The target is a DUF6916 domain-containing protein from Dokdonella.

Target sequence: MTASMRHEDFAALAGRPCRLIAQPEDGGGERAGVLSDVEERRERQGYEQFALLFRADGAPQQGLYDVVFDGEPVRQIFLVPIGIEGGQVVYEACFNRAIGAA

Starting minibinder sequence: MKELENKIREIVEEYAKKNGYKLKIVEPRNGIIYKAPTLKKDEEGNEIITLYFYPYDDRIHRSILKKSKKTGKYYVERGTIEI

The two are predicted to dock like this:
């Protein structure tokens, strides 16, 4: 069973700490992070769109991550570093998924 | 929709072909992502570490993780490609 990745799933997790585990092909490694922001959902061109912001220590590292919240199924999410604030990397995860897949 | 996804794929593939990148389709739970592993440097000699394309808003976003030749620091360049 794959974990659900709807906007509502992440809205309930806002502010929570998580583990960000990079895929080996993207350099690997684990860092402690926080889901710091969940953008409001919108619909565009038949797609559900929203973004998540994570904060984590360490060097910026773009790629696929296993994102682990305590008590939740593991989610594989593509993260992009978009800045550094207060010594932490800000990662963005953009979601753009078809509504009612054909 | 399939037609939009095909159009996005064609745009990304053409961009990769013109720049000599090898593409792999990656389907994380947050959508379709095109990854281009690269051993290339840009015109200034900075290392291109990873290059990803993903649709968001009404554009194709491009995100390039680089390592500066001058400083050795990692940084991200972002841009968009019109659909």

Every structure and binding change described here is a computational prediction, not a measurement.

Is binding to the target preserved in the binder's G31->E mutant?

Result: No, predicted binding is reduced, and the starting design remains the incumbent, the best so far. Binder G31 sits in a loop and only grazes target N96. With glutamate there, the binder cannot be placed reliably. The loop may need glycine's small size or backbone freedom.

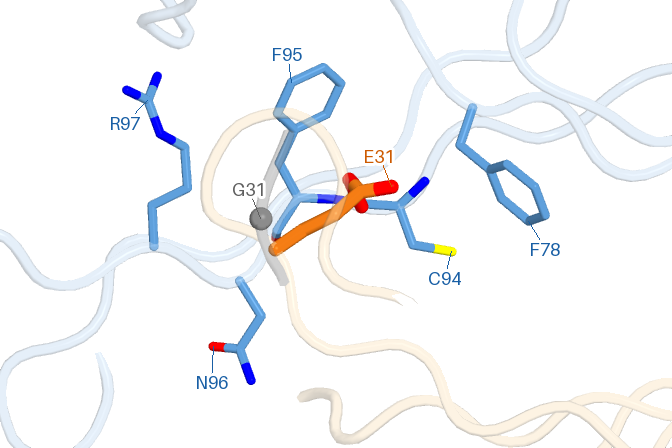
G31->E near target F95, N96 and R97, with the old side chain gray, the new one orange and target residues blue. The close-ups each come from a single predicted structure, whose polar contacts are dashed; the text counts only contacts that most of the models share.

Does N30->V impair binding of this binder to the target?

Result: Yes, modelled binding is impaired, and the swap is dropped. The binder's loop residue N30 hydrogen-bonds to the backbone of target F78 and C94 and rests against F95. The mutant has no dependable pose, plausibly because valine's side chain cannot form those bonds.

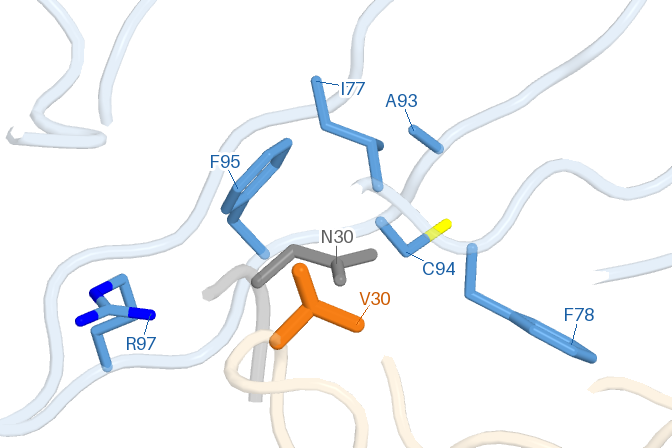
N30->V beside target F78, C94 and F95.

What happens to binding of the target when the binder carries R29->E?

Result: Binding is predicted to improve greatly, and this mutant becomes the incumbent. In the binder's loop, R29 lay against target T2 and M5, its backbone bonded to R97. Glutamate keeps that bond, forms salt bridges with target R75 and R97, hydrogen-bonds to the backbone of M5 and Q76, and packs against I77 and F95. A negative charge likely suits this arginine-flanked site much better than another positive one.

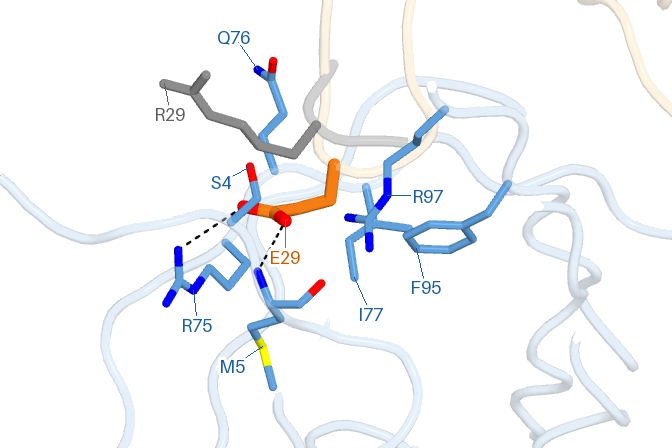
R29->E among target M5, R75, Q76 and R97.

How would you characterise the impact of E29->K, P37->N and D57->H on the bound state?

Result: The modelled bound state is strongly destabilised, so the incumbent stays. Lysine forfeits the salt bridges to target R75 and R97, histidine trades a loop salt bridge to target R42 for a hydrogen bond, and the binder shifts. Its strand position 37 makes no lasting contact either way. Charge reversal is a likely cause, though this mutant does not isolate it.

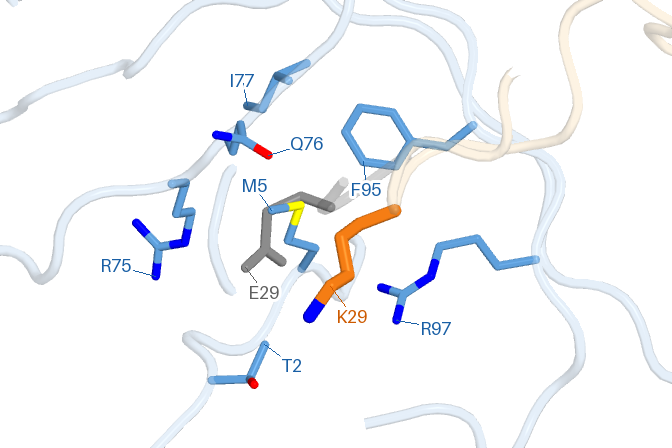
E29->K with target T2, M5, R75 and R97.

Is binding preserved in the Y74->E mutant?

Result: No, predicted binding is sharply reduced, and the swap is set aside. Neither residue at this binder strand position touches the target steadily. Elsewhere, binder E29 loses its bond to the backbone of target M5, while binder K24 gains a salt bridge to target E25. The contacts do not readily explain so large a loss.

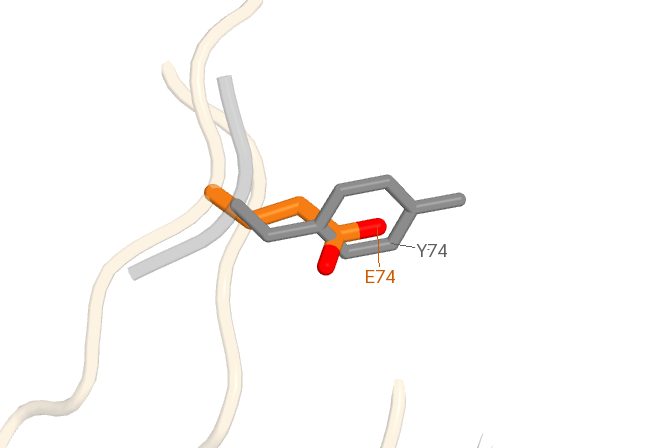
Y74->E, with no target residue close enough to be drawn.

Do N30->Y, Y56->T and V76->L together impair binding?

Result: Yes, computed binding is severely impaired, and none is kept. In the incumbent, binder N30 bonds to the target's backbone, Y56 lies against target Q49, F50, C94 and F95, and V76 against target Q62 and P81. The mutant yields no trustworthy pose. Crowding at position 30 and lost aromatic surface at 56 could both contribute.

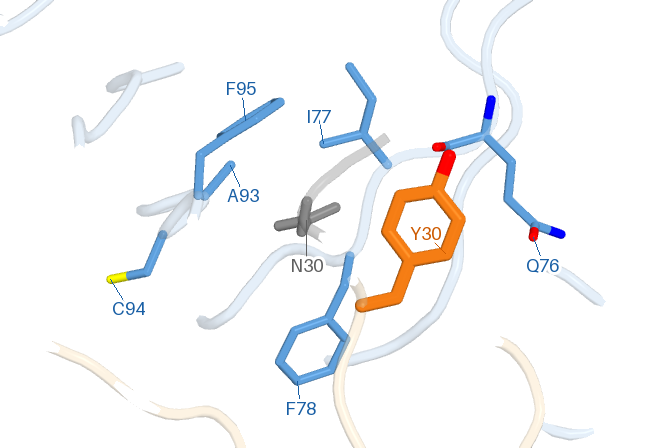
N30->Y, laid onto the incumbent's pose, near target F78, C94 and F95.

What happens to binding when the binder carries I33->N, I64->V and V76->E?

Result: Binding is expected to deteriorate greatly, and the incumbent stands. All three are binder strand positions: I33 packs against target F78, I64 brushes target Q62, and V76 meets target Q62 and P81. Making hydrophobic contacts polar may be the problem, but the mutant's placement is too uncertain to tell.

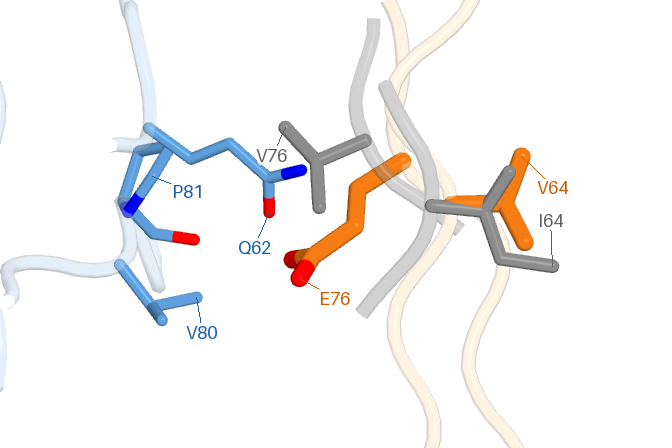
V76->E and I64->V, laid onto the incumbent's pose, near target Q62, V80 and P81.

How would you characterise the impact of I64->Y on the bound state?

Result: Its predicted stability is essentially unaltered, and the incumbent keeps I64. Tyrosine, like isoleucine, only skims target Q62, so the larger ring appears to find nothing more to hold.

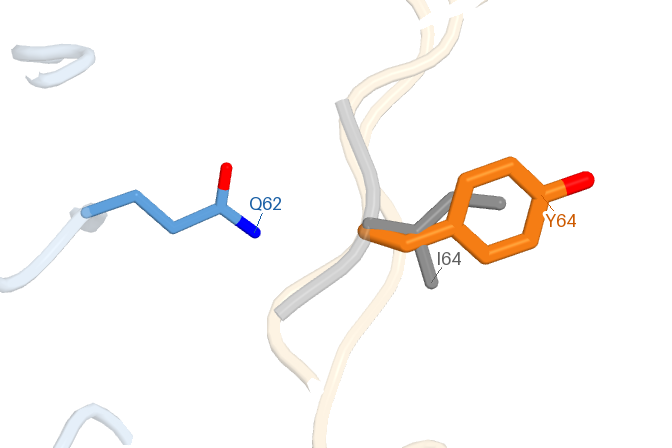
I64->Y next to target Q62.

Is binding preserved in the Y56->H mutant?

Result: No, modelled binding is much reduced, so tyrosine stays. From its binder strand, Y56 spans target Q49, F50, C94 and F95, whereas histidine reaches only C94. A smaller, more polar ring seems unable to cover this patch.

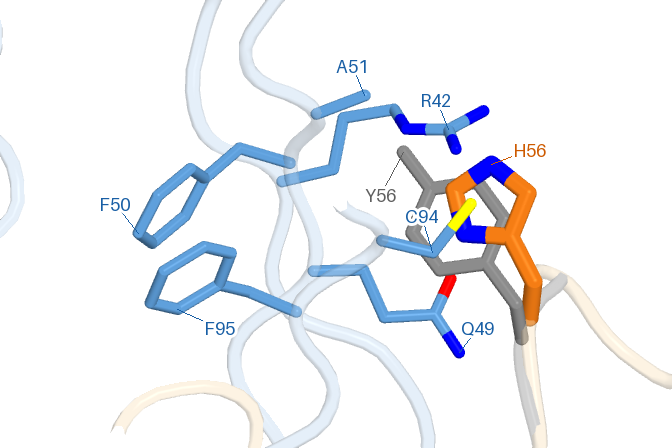
Y56->H facing target Q49, F50, C94 and F95.

Do E29->Y, P55->Y and D57->L impair binding?

Result: Yes, predicted binding suffers heavily, and the mutant is discarded. Binder Y29 touches target T2, M5 and Q76 but cannot form salt bridges with R75 and R97. Leucine at 57 loses the bridge to target R42, while tyrosine at strand position 55 meets target N96 as proline did. Neutral bulk looks a poor substitute for paired charges.

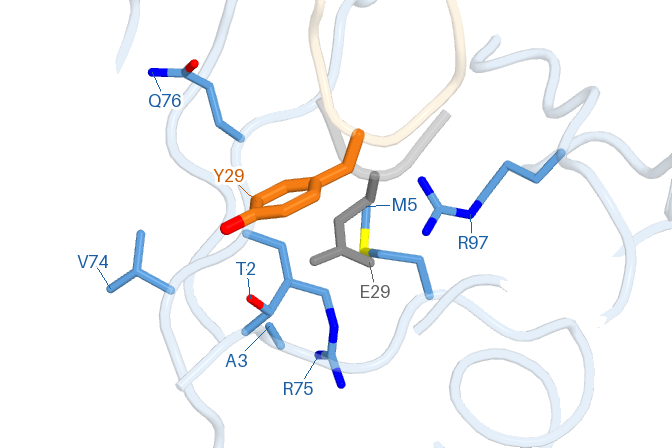
E29->Y with target T2, M5, R75, Q76 and R97.

What happens to binding with P28->A, I64->W and L65->M?

Result: Binding is predicted to deteriorate, leaving the incumbent in place. The binder's loop residue P28 nestles against target L64 and Q76, which alanine hardly reaches. The strand swaps at 64 and 65 leave their contacts with target Q62 much as before. Losing proline's packing and rigidity is a reasonable but unproven explanation.

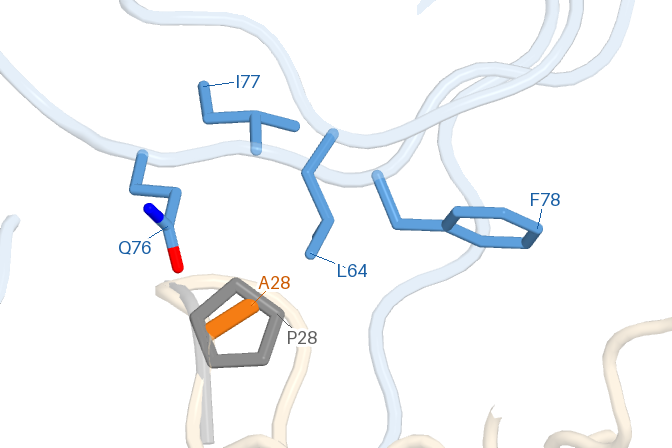
P28->A near target L64, Q76 and F78.

How would you characterise the impact of E29->D, P37->I and Y56->V on the bound state?

Result: The computed bound state is greatly destabilised, and no swap carries forward. Aspartate keeps the salt bridge to target R75 but not to R97, suggesting that reach matters as well as charge. Valine gives up tyrosine's packing and merely brushes target N96, and binder position 37 still has no steady contact. The damage could come from both 29 and 56.

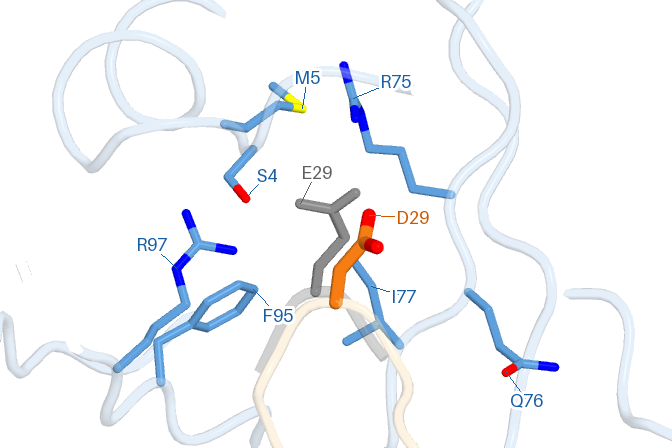
E29->D among target M5, R75, Q76 and R97.

Is binding preserved with K35->Y, Y54->F and R78->V?

Result: No, predicted binding falls steeply, and these strand swaps are dropped. Binder position 35 exchanges salt bridges with target E25 and D26 for packing against L64 and F78. Phenylalanine at 54 keeps target C94 but loses F78 and V80, and valine at 78 lets go of target V80 and I82. Any of these losses may matter.

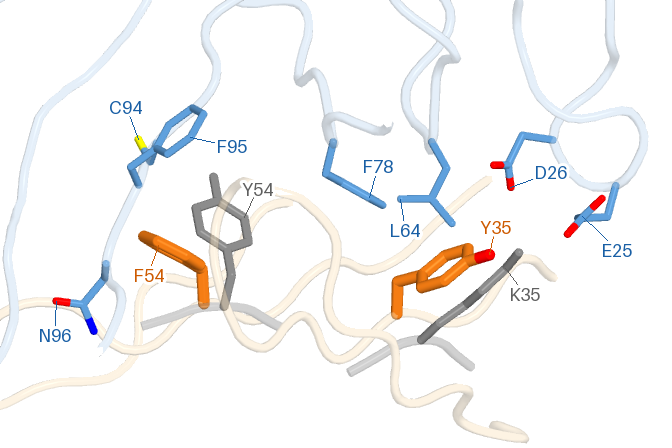
K35->Y and Y54->F with target E25, D26, L64, F78 and C94.

Do E29->M, N30->E and D58->A impair binding?

Result: Yes, modelled binding is badly impaired, and the incumbent holds. No reliable complex emerges for these loop swaps. Methionine has no charge to offer target R75 and R97, and glutamate lacks the amide that binder N30 presents to the target's backbone. Binder D58 only grazed target R44, so it seems the least likely culprit.

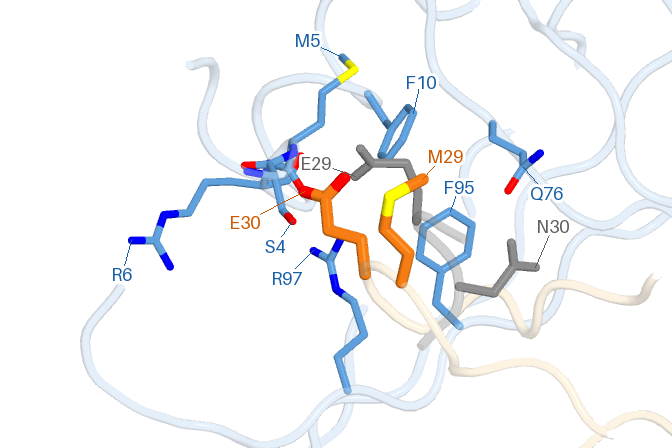
E29->M and N30->E, laid onto the incumbent's pose, near target M5, Q76, F95 and R97.

What happens to binding when the binder carries E5->D, I64->V and L65->Q?

Result: Binding is expected to improve, and all three swaps enter the new incumbent. In the binder's helix, E5 scarcely met target Y47, whereas aspartate packs against it and hydrogen-bonds to it. Glutamine at 65 keeps leucine's contact with target Q62 and adds a bond to its backbone, while valine at 64 stays peripheral. The added hydrogen bonds plausibly share the credit.

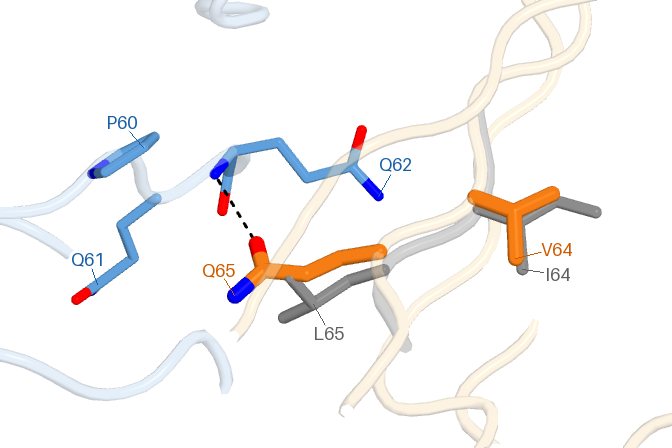
L65->Q and I64->V beside target P60, Q61 and Q62.

How would you characterise the impact of D57->S on the bound state?

Result: Its modelled stability is about the same, and the incumbent retains D57. Serine loses the salt bridge to target R42 but keeps the backbone hydrogen bond to Q49, and binder M1 gains contact with target G46. That salt bridge therefore appears dispensable here.

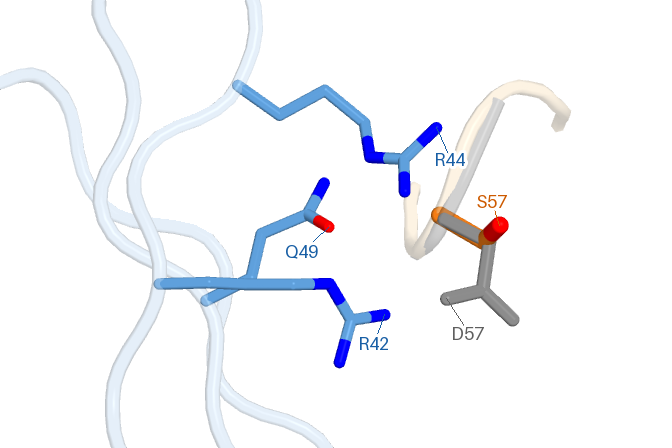
D57->S near target R42, R44 and Q49.

Is binding preserved in the Y56->L mutant?

Result: No, predicted binding is reduced, and Y56 is retained. In this incumbent, the tyrosine covers target Q49, F50, C94 and F95 and also hydrogen-bonds to the backbone of A51. Leucine touches only target C94, so hydrophobicity alone seems insufficient.

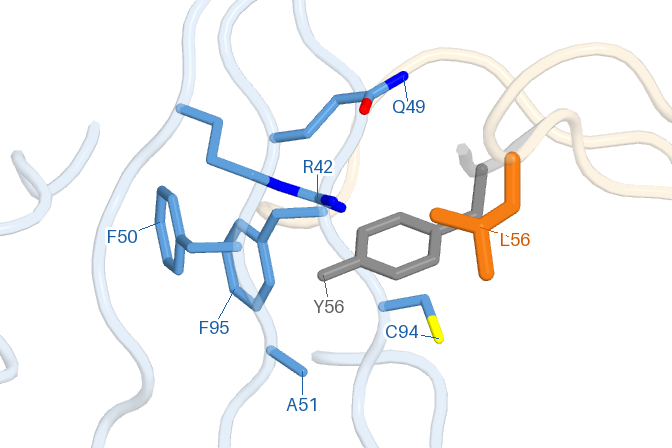
Y56->L facing target Q49, F50, A51, C94 and F95.

Do V26->L, L51->V and Y74->E impair binding?

Result: No, they improve predicted binding, and this mutant becomes the incumbent. Leucine at binder strand position 26 packs against target L64, which the shorter valine hardly reached. Binder V51, also in a strand, skims target Q62 as leucine did, and E74 now grazes target P60. Elsewhere, binder Q65 and R78 gain bonds to the backbone of target P60 and I82, respectively. Better packing at 26 may help, but no swap is isolated. Y74->E was very costly alone in an earlier incumbent, so its effect may depend on context or be outweighed here.

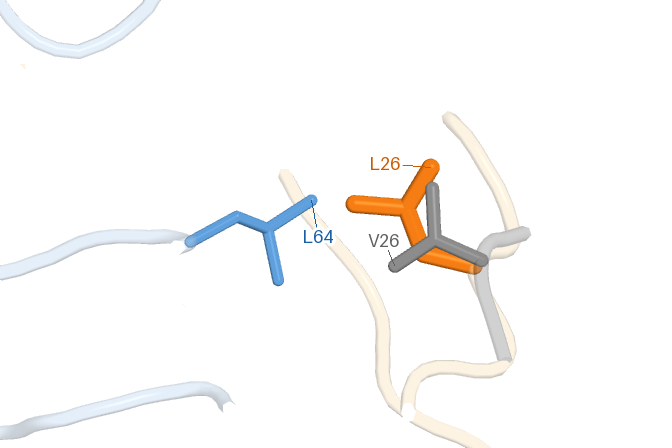
V26->L beside target L64.

The best design of the series carries E5->D, V26->L, R29->E, L51->V, I64->V, L65->Q and Y74->E, and is predicted to bind far better than the start.

Final sequence: MKELDNKIREIVEEYAKKNGYKLKILEPENGIIYKAPTLKKDEEGNEIITVYFYPYDDRIHRSVQKKSKKTGKEYVERGTIEI

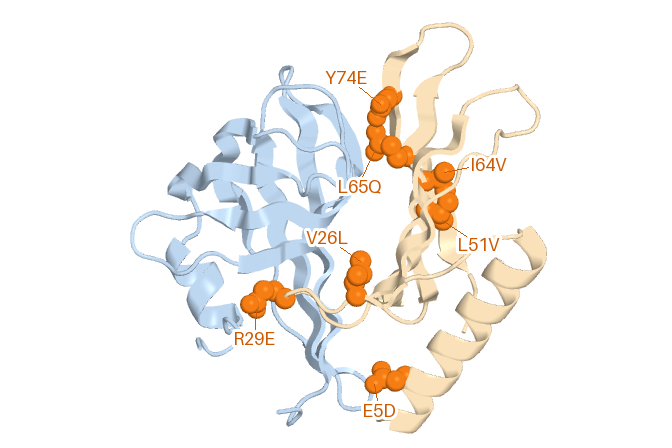
The whole final complex, with the target pale blue, the binder pale orange and side chains that differ from the start as orange spheres.

Against this target, the predictions favor a closely fitted binder loop at positions 28 to 31. The clearest gain comes from glutamate at 29, with the charge and length to pair with target R75 and R97. Beside it they favor asparagine at 30 for bonding to the target's backbone, glycine at 31 and, less certainly, proline at 28. They also favor tyrosine at 56, covering target Q49, F50, C94 and F95.

Support for other binder positions comes from combined swaps and is more tentative. The predictions lean toward hydrophobic side chains at 26, 33 and 76, against target L64, F78 and P81 respectively, and toward hydrogen-bonding ones at 5 and 65, for target Y47 and the backbone around Q62. They also lean toward keeping binder K35, Y54 and R78. Position 57 tolerates serine, and 64 tolerates tyrosine.

The swaps to avoid, on these predictions, are a positive charge at binder position 29, replacement of N30, glutamate at 31 and a smaller side chain at 56. Neutral or shorter residues at 29 also fare poorly, though they appear only alongside other swaps.